Scientist: The target is the glutamine amidotransferase type-1 domain of the carbamoyl phosphate synthase small chain from Lawsonia intracellularis.

Target sequence: KIPLIVYDYGIKWNIIRLLEGAGFDPLMVPPLFSLEQVKASGAKAIFLSNGPGDPGTLIDEIQIIRELMEYYPIAGICLGHQLLGHAVGGTTRKLTFGHHGSNHPIKNLATGHIEISSQNHGFCVNFESNNDIEVTHINLNDNTLEGFIHKTKPILAVQHHPEASPGPMDSQYFFTRFKEVVLLKLGC

Starting minibinder: QSREYRRALAREFLETFIVSFARMLEEYRRFLEENGDDEEEAAEYAEYLVRMTRRWAEIIRRLLQ

This is the structural model for those sequences.
Amino acid sequence: KIPLIVYDYGIKWNIIRLLEGAGFDPLMVPPLFSLEQVKASGAKAIFLSNGPGDPGTLIDEIQIIRELMEYYPIAGICLGHQLLGHAVGGTTRKLTFGHHGSNHPIKNLATGHIEISSQNHGFCVNFESNNDIEVTHINLNDNTLEGFIHKTKPILAVQHHPEASPGPMDSQYFFTRFKEVVLLKLGC
Amino acid sequence: QSREYRRALAREFLETFIVSFARMLEEYRRFLEENGDDEEEAAEYAEYLVRMTRRWAEIIRRLLQ
Repeated sequence: KIPLIVYDYGIKWNIIRLLEGAGFDPLMVPPLFSLEQVKASGAKAIFLSNGPGDPGTLIDEIQIIRELMEYYPIAGICLGHQLLGHAVGGTTRKLTFGHHGSNHPIKNLATGHIEISSQNHGFCVNFESNNDIEVTHINLNDNTLEGFIHKTKPILAVQHHPEASPGPMDSQYFFTRFKEVVLLKLGC
Repeated sequence: QSREYRRALAREFLETFIVSFARMLEEYRRFLEENGDDEEEAAEYAEYLVRMTRRWAEIIRRLLQ
């Protein structure tokens, strides 16, 4: 099992179950767990959980993530996606009505497939022209960003909740993809 | 790395564990309030708490060696 540090910003239990099912050994840590502590833990990767609040106000958390991305593969969902967006040079903005519900269509730009997603957020991530970032998912209702990867660092993130989406194939591939990225980084 | 450095880091891990464990107990209590009728889910959560605690102890023990 792959040692994984999971930053707990208000984590839902099903995320831990899905990470274990994908072959990780997750250890939940508080939001300001330091890079030095991560190194001492023997972790091989980082996961950034869901959570409440305005991502732009979590300045210390964003700074820790910037430090971590120089050493570790990182995946994030929901709030974790938004914090990762800030860490890699993006911004967030408040949505007038938010995205809430279990039947939101998103498009996976790499496959061309439409996926049904569970959404519960009031902010979205924006990137200006940025050669380092590739958008991977968009919300078909309003074209807001739903996922991205970094082109040269092992970083991937989605806005929706793959742990709560209908159908295991539509939602759970994110956790398997993260494992693949981690194994590639480790030379496996 | 000096013995003094490893012992200082182990103390930081213990202090962090206390914070993390307190947060997990609070989340577990809330989980039970919301899902108390689902005994299998509650048992899975409790088993993870035990495994996580063992992982923290193992890291601290290694630093003290």

Colleague: All the structures and binding effects here are computed predictions, not laboratory measurements.

Scientist: What happens when the binder takes Tyr45 to Gln together with Ile59 to Ala?

Colleague: Both sit in helix 2, where Tyr45 rests against the target's Trp13 and Ile59 against its Ser41. The predicted effect is strongly negative, so the starting design remains the incumbent. The mutant cannot be placed reliably on the target. Losing nonpolar surface at two separate spots may be responsible, but neither edit can be singled out.

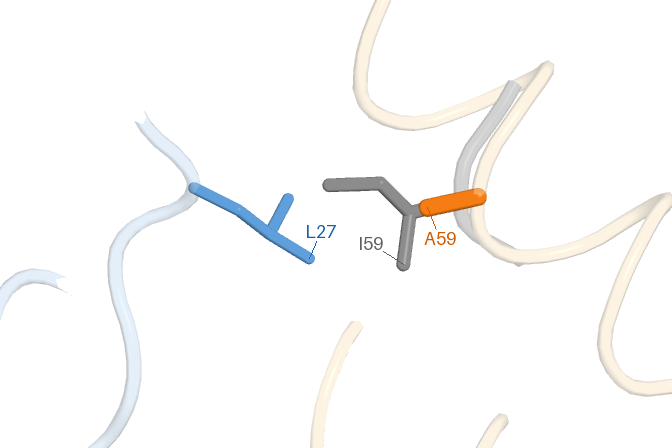
Ile59 to Ala near target Leu27, with the old binder laid onto the new pose; the old side chain is gray, the new one orange and the target blue. Dashes in these pictures mark polar contacts in a single prediction; some don't hold up in repeat predictions, and the text doesn't count them.

Scientist: What about Val19 to Ile?

Colleague: Val19, in helix 1, touches the target's Pro30. The predicted effect is neutral, and valine stays. Ile19 meets the same proline, and binder Phe31 picks up a contact with target Trp13. The extra carbon seems to be tolerated without adding much.

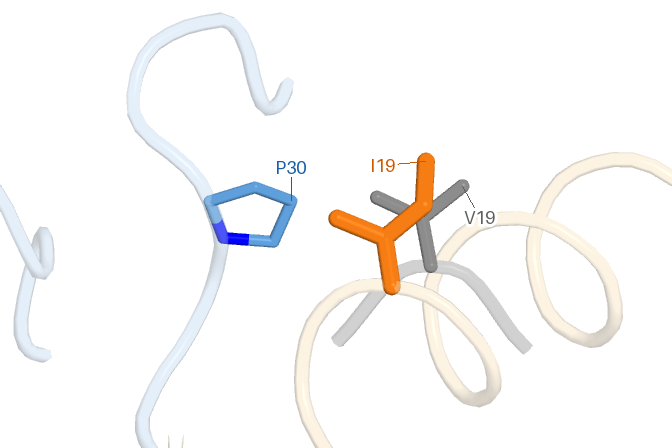
Val19 to Ile, beside target Pro30.

Scientist: And Tyr45 to Phe combined with Trp56 to Tyr?

Colleague: Tyr45 contacts target Trp13, while Trp56, further along helix 2, covers the target's Leu27, Val29 and Phe33. This pair has a strongly negative predicted effect and is dropped. No dependable arrangement of the complex emerges. A smaller, more polar tyrosine might cover that hydrophobic patch poorly, although this mutant alone cannot separate the edits.

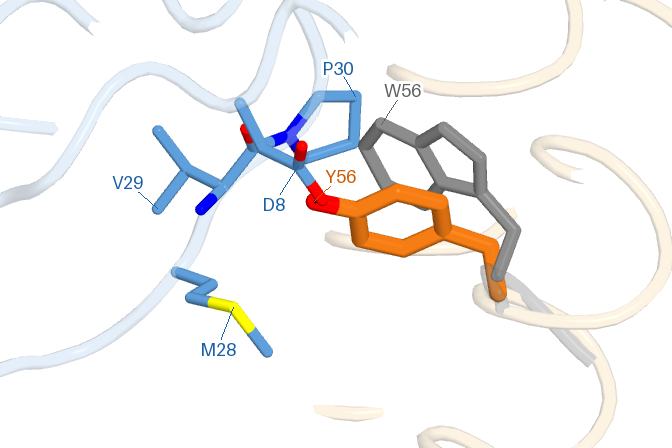
Trp56 to Tyr, with the old binder laid onto the new pose, near target Asp8, Met28, Val29 and Pro30.

Scientist: How does Ile59 to His fare?

Colleague: Ile59 lies against target Ser41. Here the predicted effect is negative, and the incumbent stands. His59 still reaches that serine, and some contacts appear elsewhere, but binder Phe13 leaves target Ala40 and Ser41, and binder Thr16 loses its hydrogen bond to target Gln37. The polar ring may disturb how the neighbouring helix sits.

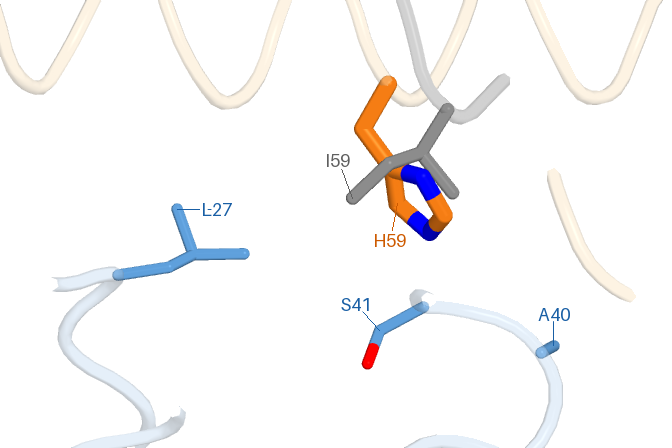
Ile59 to His, with target Leu27, Ala40 and Ser41.

Scientist: What does Tyr48 to Lys do?

Colleague: Tyr48, in the middle of helix 2, nestles among the target's Trp13, Ile16, Pro26 and Met28, hydrogen bonding to the backbone of the latter two. The predicted effect comes out neutral, so the edit is not kept. Lys48 retains the Trp13 and Ile16 contacts and forms a salt bridge with target Glu20, which plausibly offsets the lost ring and hydrogen bonds.

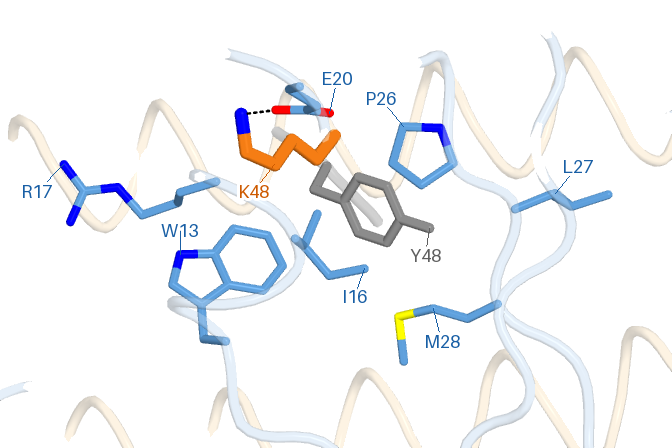
Tyr48 to Lys, among target Trp13, Ile16, Glu20, Pro26 and Met28.

Scientist: Suppose the edits are Thr16 to Ala and Tyr48 to Phe?

Colleague: Thr16, in helix 1, touches target Pro30 and Phe33 and hydrogen bonds to Gln37. Tyr48 has the ring contacts and backbone bonds just described. Together they give a positive predicted effect, and this mutant becomes the incumbent. Both positions lose their hydrogen bonds but keep their packing, and Phe48 also reaches target Glu20. Burying a hydroxyl costs its interactions with water, so perhaps those bonds were worth little overall. Neither edit can claim the credit alone.

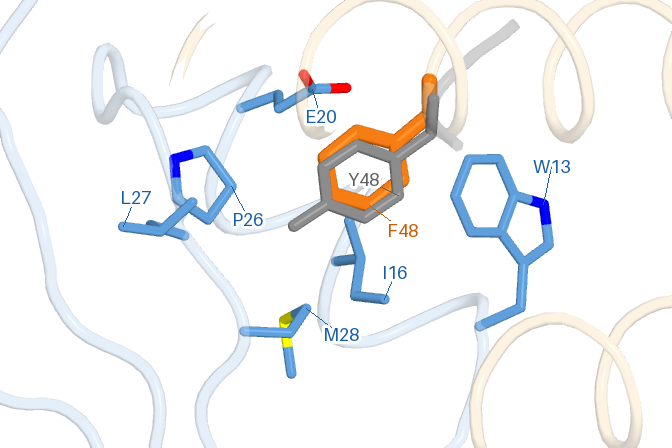
Tyr48 to Phe, among target Trp13, Ile16, Glu20, Pro26 and Met28.

Scientist: On that background, what about Arg55 to Leu?

Colleague: Arg55, in helix 2, forms a salt bridge with target Asp25, hydrogen bonds to its backbone, and lies along it and Leu27. The predicted effect is negative, so arginine stays. Leu55 only grazes the target's Asp25, Pro26 and Leu27, probably lacking both the reach and the charge this site favors.

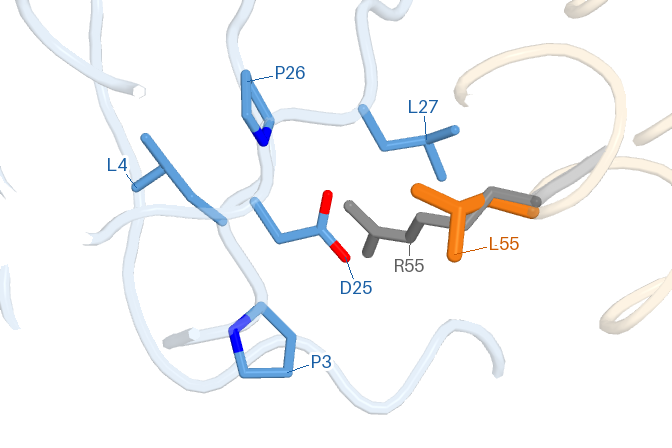
Arg55 to Leu, near target Asp25, Pro26 and Leu27.

Scientist: What comes of Ala16 to Ser with Phe48 to Tyr?

Colleague: Ala16 sits against target Pro30 and Phe33, and Phe48 against target Trp13, Ile16, Glu20, Pro26 and Met28. With a neutral predicted effect, the incumbent is unchanged. Hydrogen bonds return to the target's Gln37 and the backbone of Pro26 and Met28, while binder residues 48 and 52 stop packing against Met28. The gains and losses may cancel, which suggests hydroxyls here are not harmful in themselves.

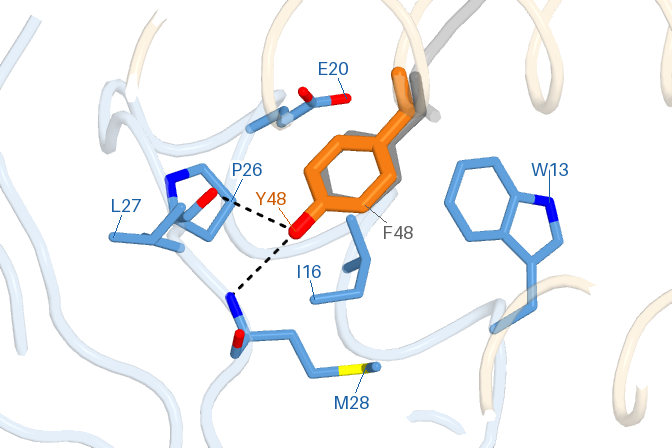
Phe48 to Tyr, with target Trp13, Ile16, Pro26 and Met28.

Scientist: And Arg55 to Tyr?

Colleague: This replaces the arginine paired with target Asp25. Its predicted effect is negative, and it is set aside. The binder adopts a different pose, with Tyr55 against the target's Trp13 and Met28. That hints that the charge pair helps hold the binder in register.

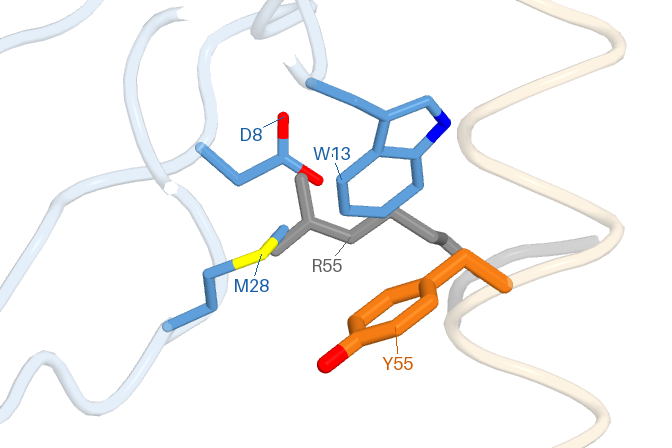
Arg55 to Tyr, with the old binder laid onto the new pose, near target Asp8, Trp13 and Met28.

Scientist: How about Arg55 to His?

Colleague: Again the arginine's contacts with target Asp25 and Leu27 are at stake. The predicted effect is strongly negative, and Arg55 remains. The mutant has no trustworthy placement on the target. Histidine is shorter and mostly uncharged at neutral pH, so it is probably a poor partner for the aspartate.

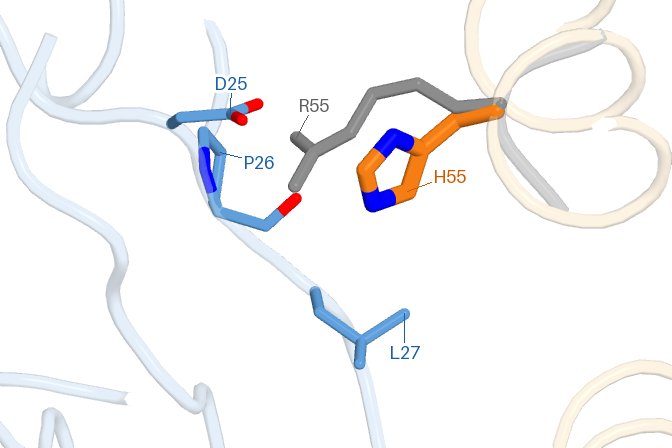
Arg55 to His, with the old binder laid onto the new pose, near target Asp25, Pro26 and Leu27.

Scientist: What does Tyr45 to Phe do by itself?

Colleague: Tyr45 leans on target Trp13. The predicted effect is positive, and Phe45 joins the incumbent. The ring still meets Trp13, binder Arg23 gains contact with target Gly10 and a hydrogen bond to the Ile11 backbone, and binder Glu41 settles against target Arg17, though Phe48 loses target Pro26. Removing the hydroxyl may let this region seat better. It also points to Trp56 to Tyr as the likelier problem in the earlier pair, although the background differs.

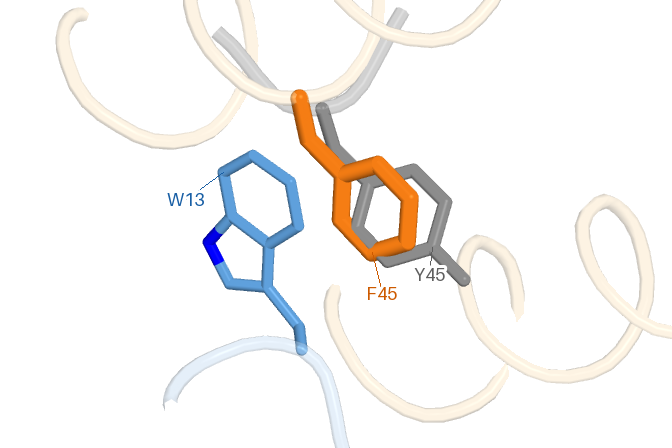
Tyr45 to Phe, beside target Trp13.

Scientist: What about the binder's Phe13 to Leu?

Colleague: Phe13, in helix 1, touches the target's Phe33, Gln37, Ala40 and Ser41. A positive predicted effect makes this mutant the incumbent. Leu13 keeps only Phe33 and Gln37, but binder Glu12 gains a hydrogen bond to target Gln37, and binder Ser20 and Met24 pack against target Met28 and Ile16, respectively. Some contacts go, including those of binder Glu41 with target Trp13. The smaller side chain may allow helix 1 to fit better along its length.

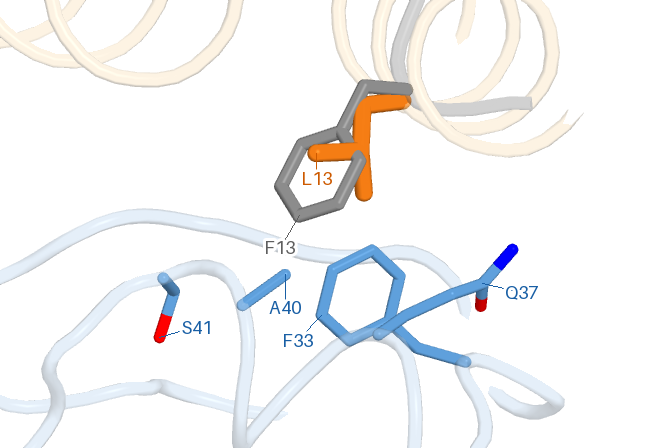
Phe13 to Leu, with target Phe33, Gln37, Ala40 and Ser41.

Scientist: How does Phe48 to Trp turn out?

Colleague: Phe48 now contacts target Trp13, Ile16 and Met28. The edit has a negative predicted effect, so phenylalanine stays. Trp48 instead touches target Pro52 and hydrogen bonds to the backbone of target Tyr9, while binder Tyr5 and Met24 lose target Glu36 and Ile16, respectively. The double ring is probably too bulky for a site that accepts Phe, Tyr or Lys.

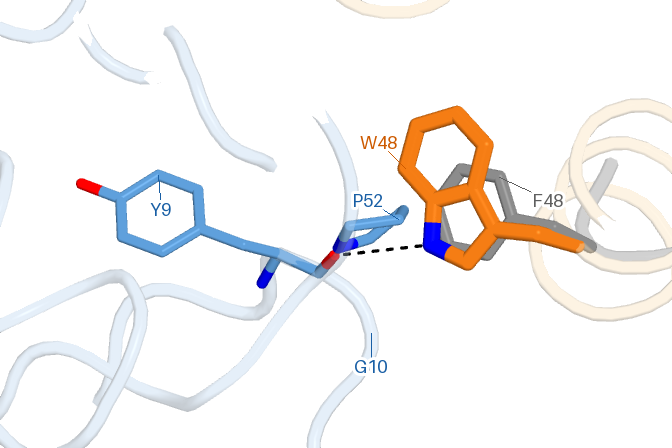
Phe48 to Trp, with the old binder laid onto the new pose, near target Tyr9, Gly10 and Pro52.

Scientist: And Glu41 to Asn?

Colleague: Glu41, early in helix 2, makes a salt bridge with target Arg17. The predicted effect is negative, leaving the incumbent in place. Asn41 finds no lasting partner and the pose shifts. Binder Trp56 gains target Pro30, but binder Tyr5 and Leu9 lose target Glu36 and Gln37. A shorter, neutral side chain presumably cannot hold on to the arginine.

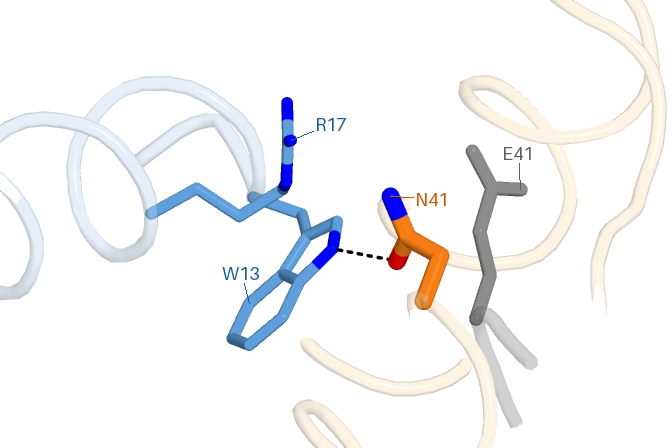
Glu41 to Asn, near target Trp13 and Arg17.

Scientist: What happens with Glu44 to Trp?

Colleague: Glu44, a turn further on, also pairs with target Arg17 and touches Trp13, though it lies near the like-charged target Glu20. The predicted effect is negative, and glutamate is retained. Trp44 contacts the target's Trp13, Ile16, Arg17 and Glu20, hydrogen bonding to Glu20. However, the salt bridge is gone, binder Arg23 loses target Gly10 and Ile11, and binder Glu27 loses Ile11 too. The added packing apparently fails to repay those losses.

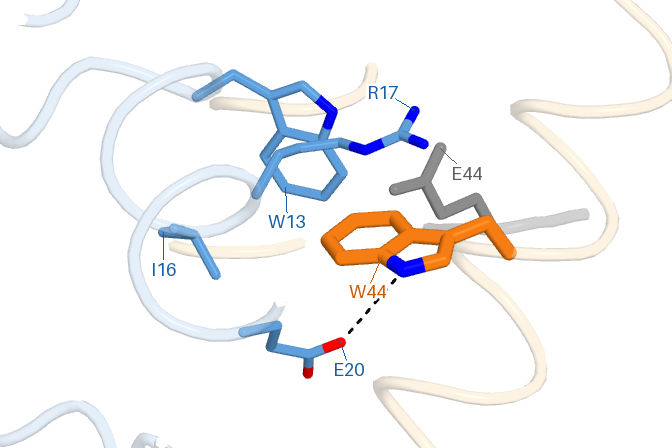
Glu44 to Trp, among target Trp13, Ile16, Arg17 and Glu20.

Scientist: What about Phe31 to Tyr together with Arg55 to Ala?

Colleague: Phe31, in helix 1, touches target Trp13, while Arg55 pairs with target Asp25 and lies against Pro3 and Leu27. The predicted effect is strongly negative, and neither edit is kept. The binder sits differently, with neither new residue in consistent contact with the target. Losing the arginine is a likely cause, given the other mutants at 55, but Tyr31 may contribute.

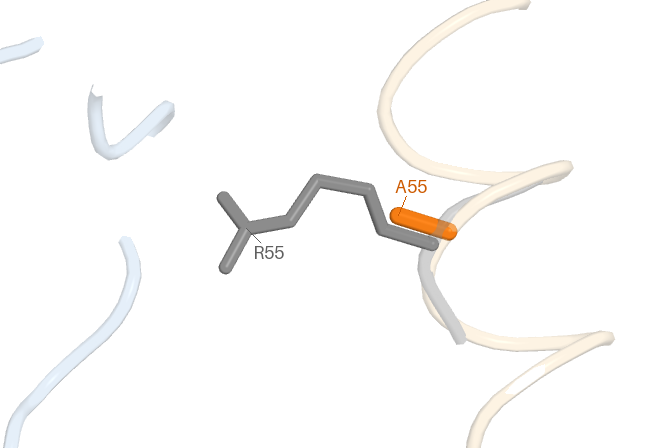
Arg55 to Ala, with the old binder laid onto the new pose and no target residue close enough to draw.

Scientist: Which design is best overall?

Colleague: The incumbent carrying Phe13 to Leu, Thr16 to Ala, Tyr45 to Phe and Tyr48 to Phe. Relative to the start, the predicted effect is strongly positive, and the interface is modelled with confidence.

Final sequence: QSREYRRALARELLEAFIVSFARMLEEYRRFLEENGDDEEEAAEFAEFLVRMTRRWAEIIRRLLQ

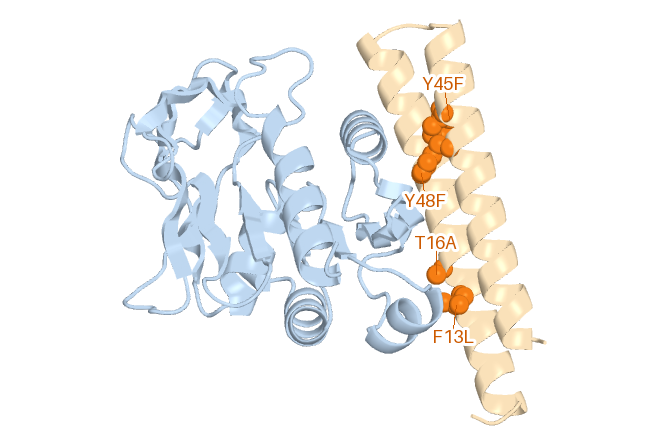
The whole final complex, with the target pale blue, the binder pale orange and side chains that differ from the start as orange spheres.

Scientist: So what does this target want from a binder?

Colleague: The predictions favor a nonpolar centre bordered by salt bridges. Binder Phe31, Phe45 and Phe48 gather around target Trp13, binder Met24 and Met52 meet target Met28, and binder Trp56 covers target Leu27, Val29 and Phe33. Near the target's Pro30 and Phe33, helix 1 does well with modest side chains: Leu at 13, Ala or possibly Ser at 16, and Val or Ile at 19.

At the border, the predictions favor binder Arg55 against target Asp25, and binder Glu41 and Glu44 against target Arg17. Binder Arg23 and Arg51 also pair with target Asp8 and Glu20, though no mutant tests them. The predictions argue against removing the charges at 41, 44 or 55, putting tryptophan at 44 or 48, placing histidine at 59 and, less certainly, replacing Trp56.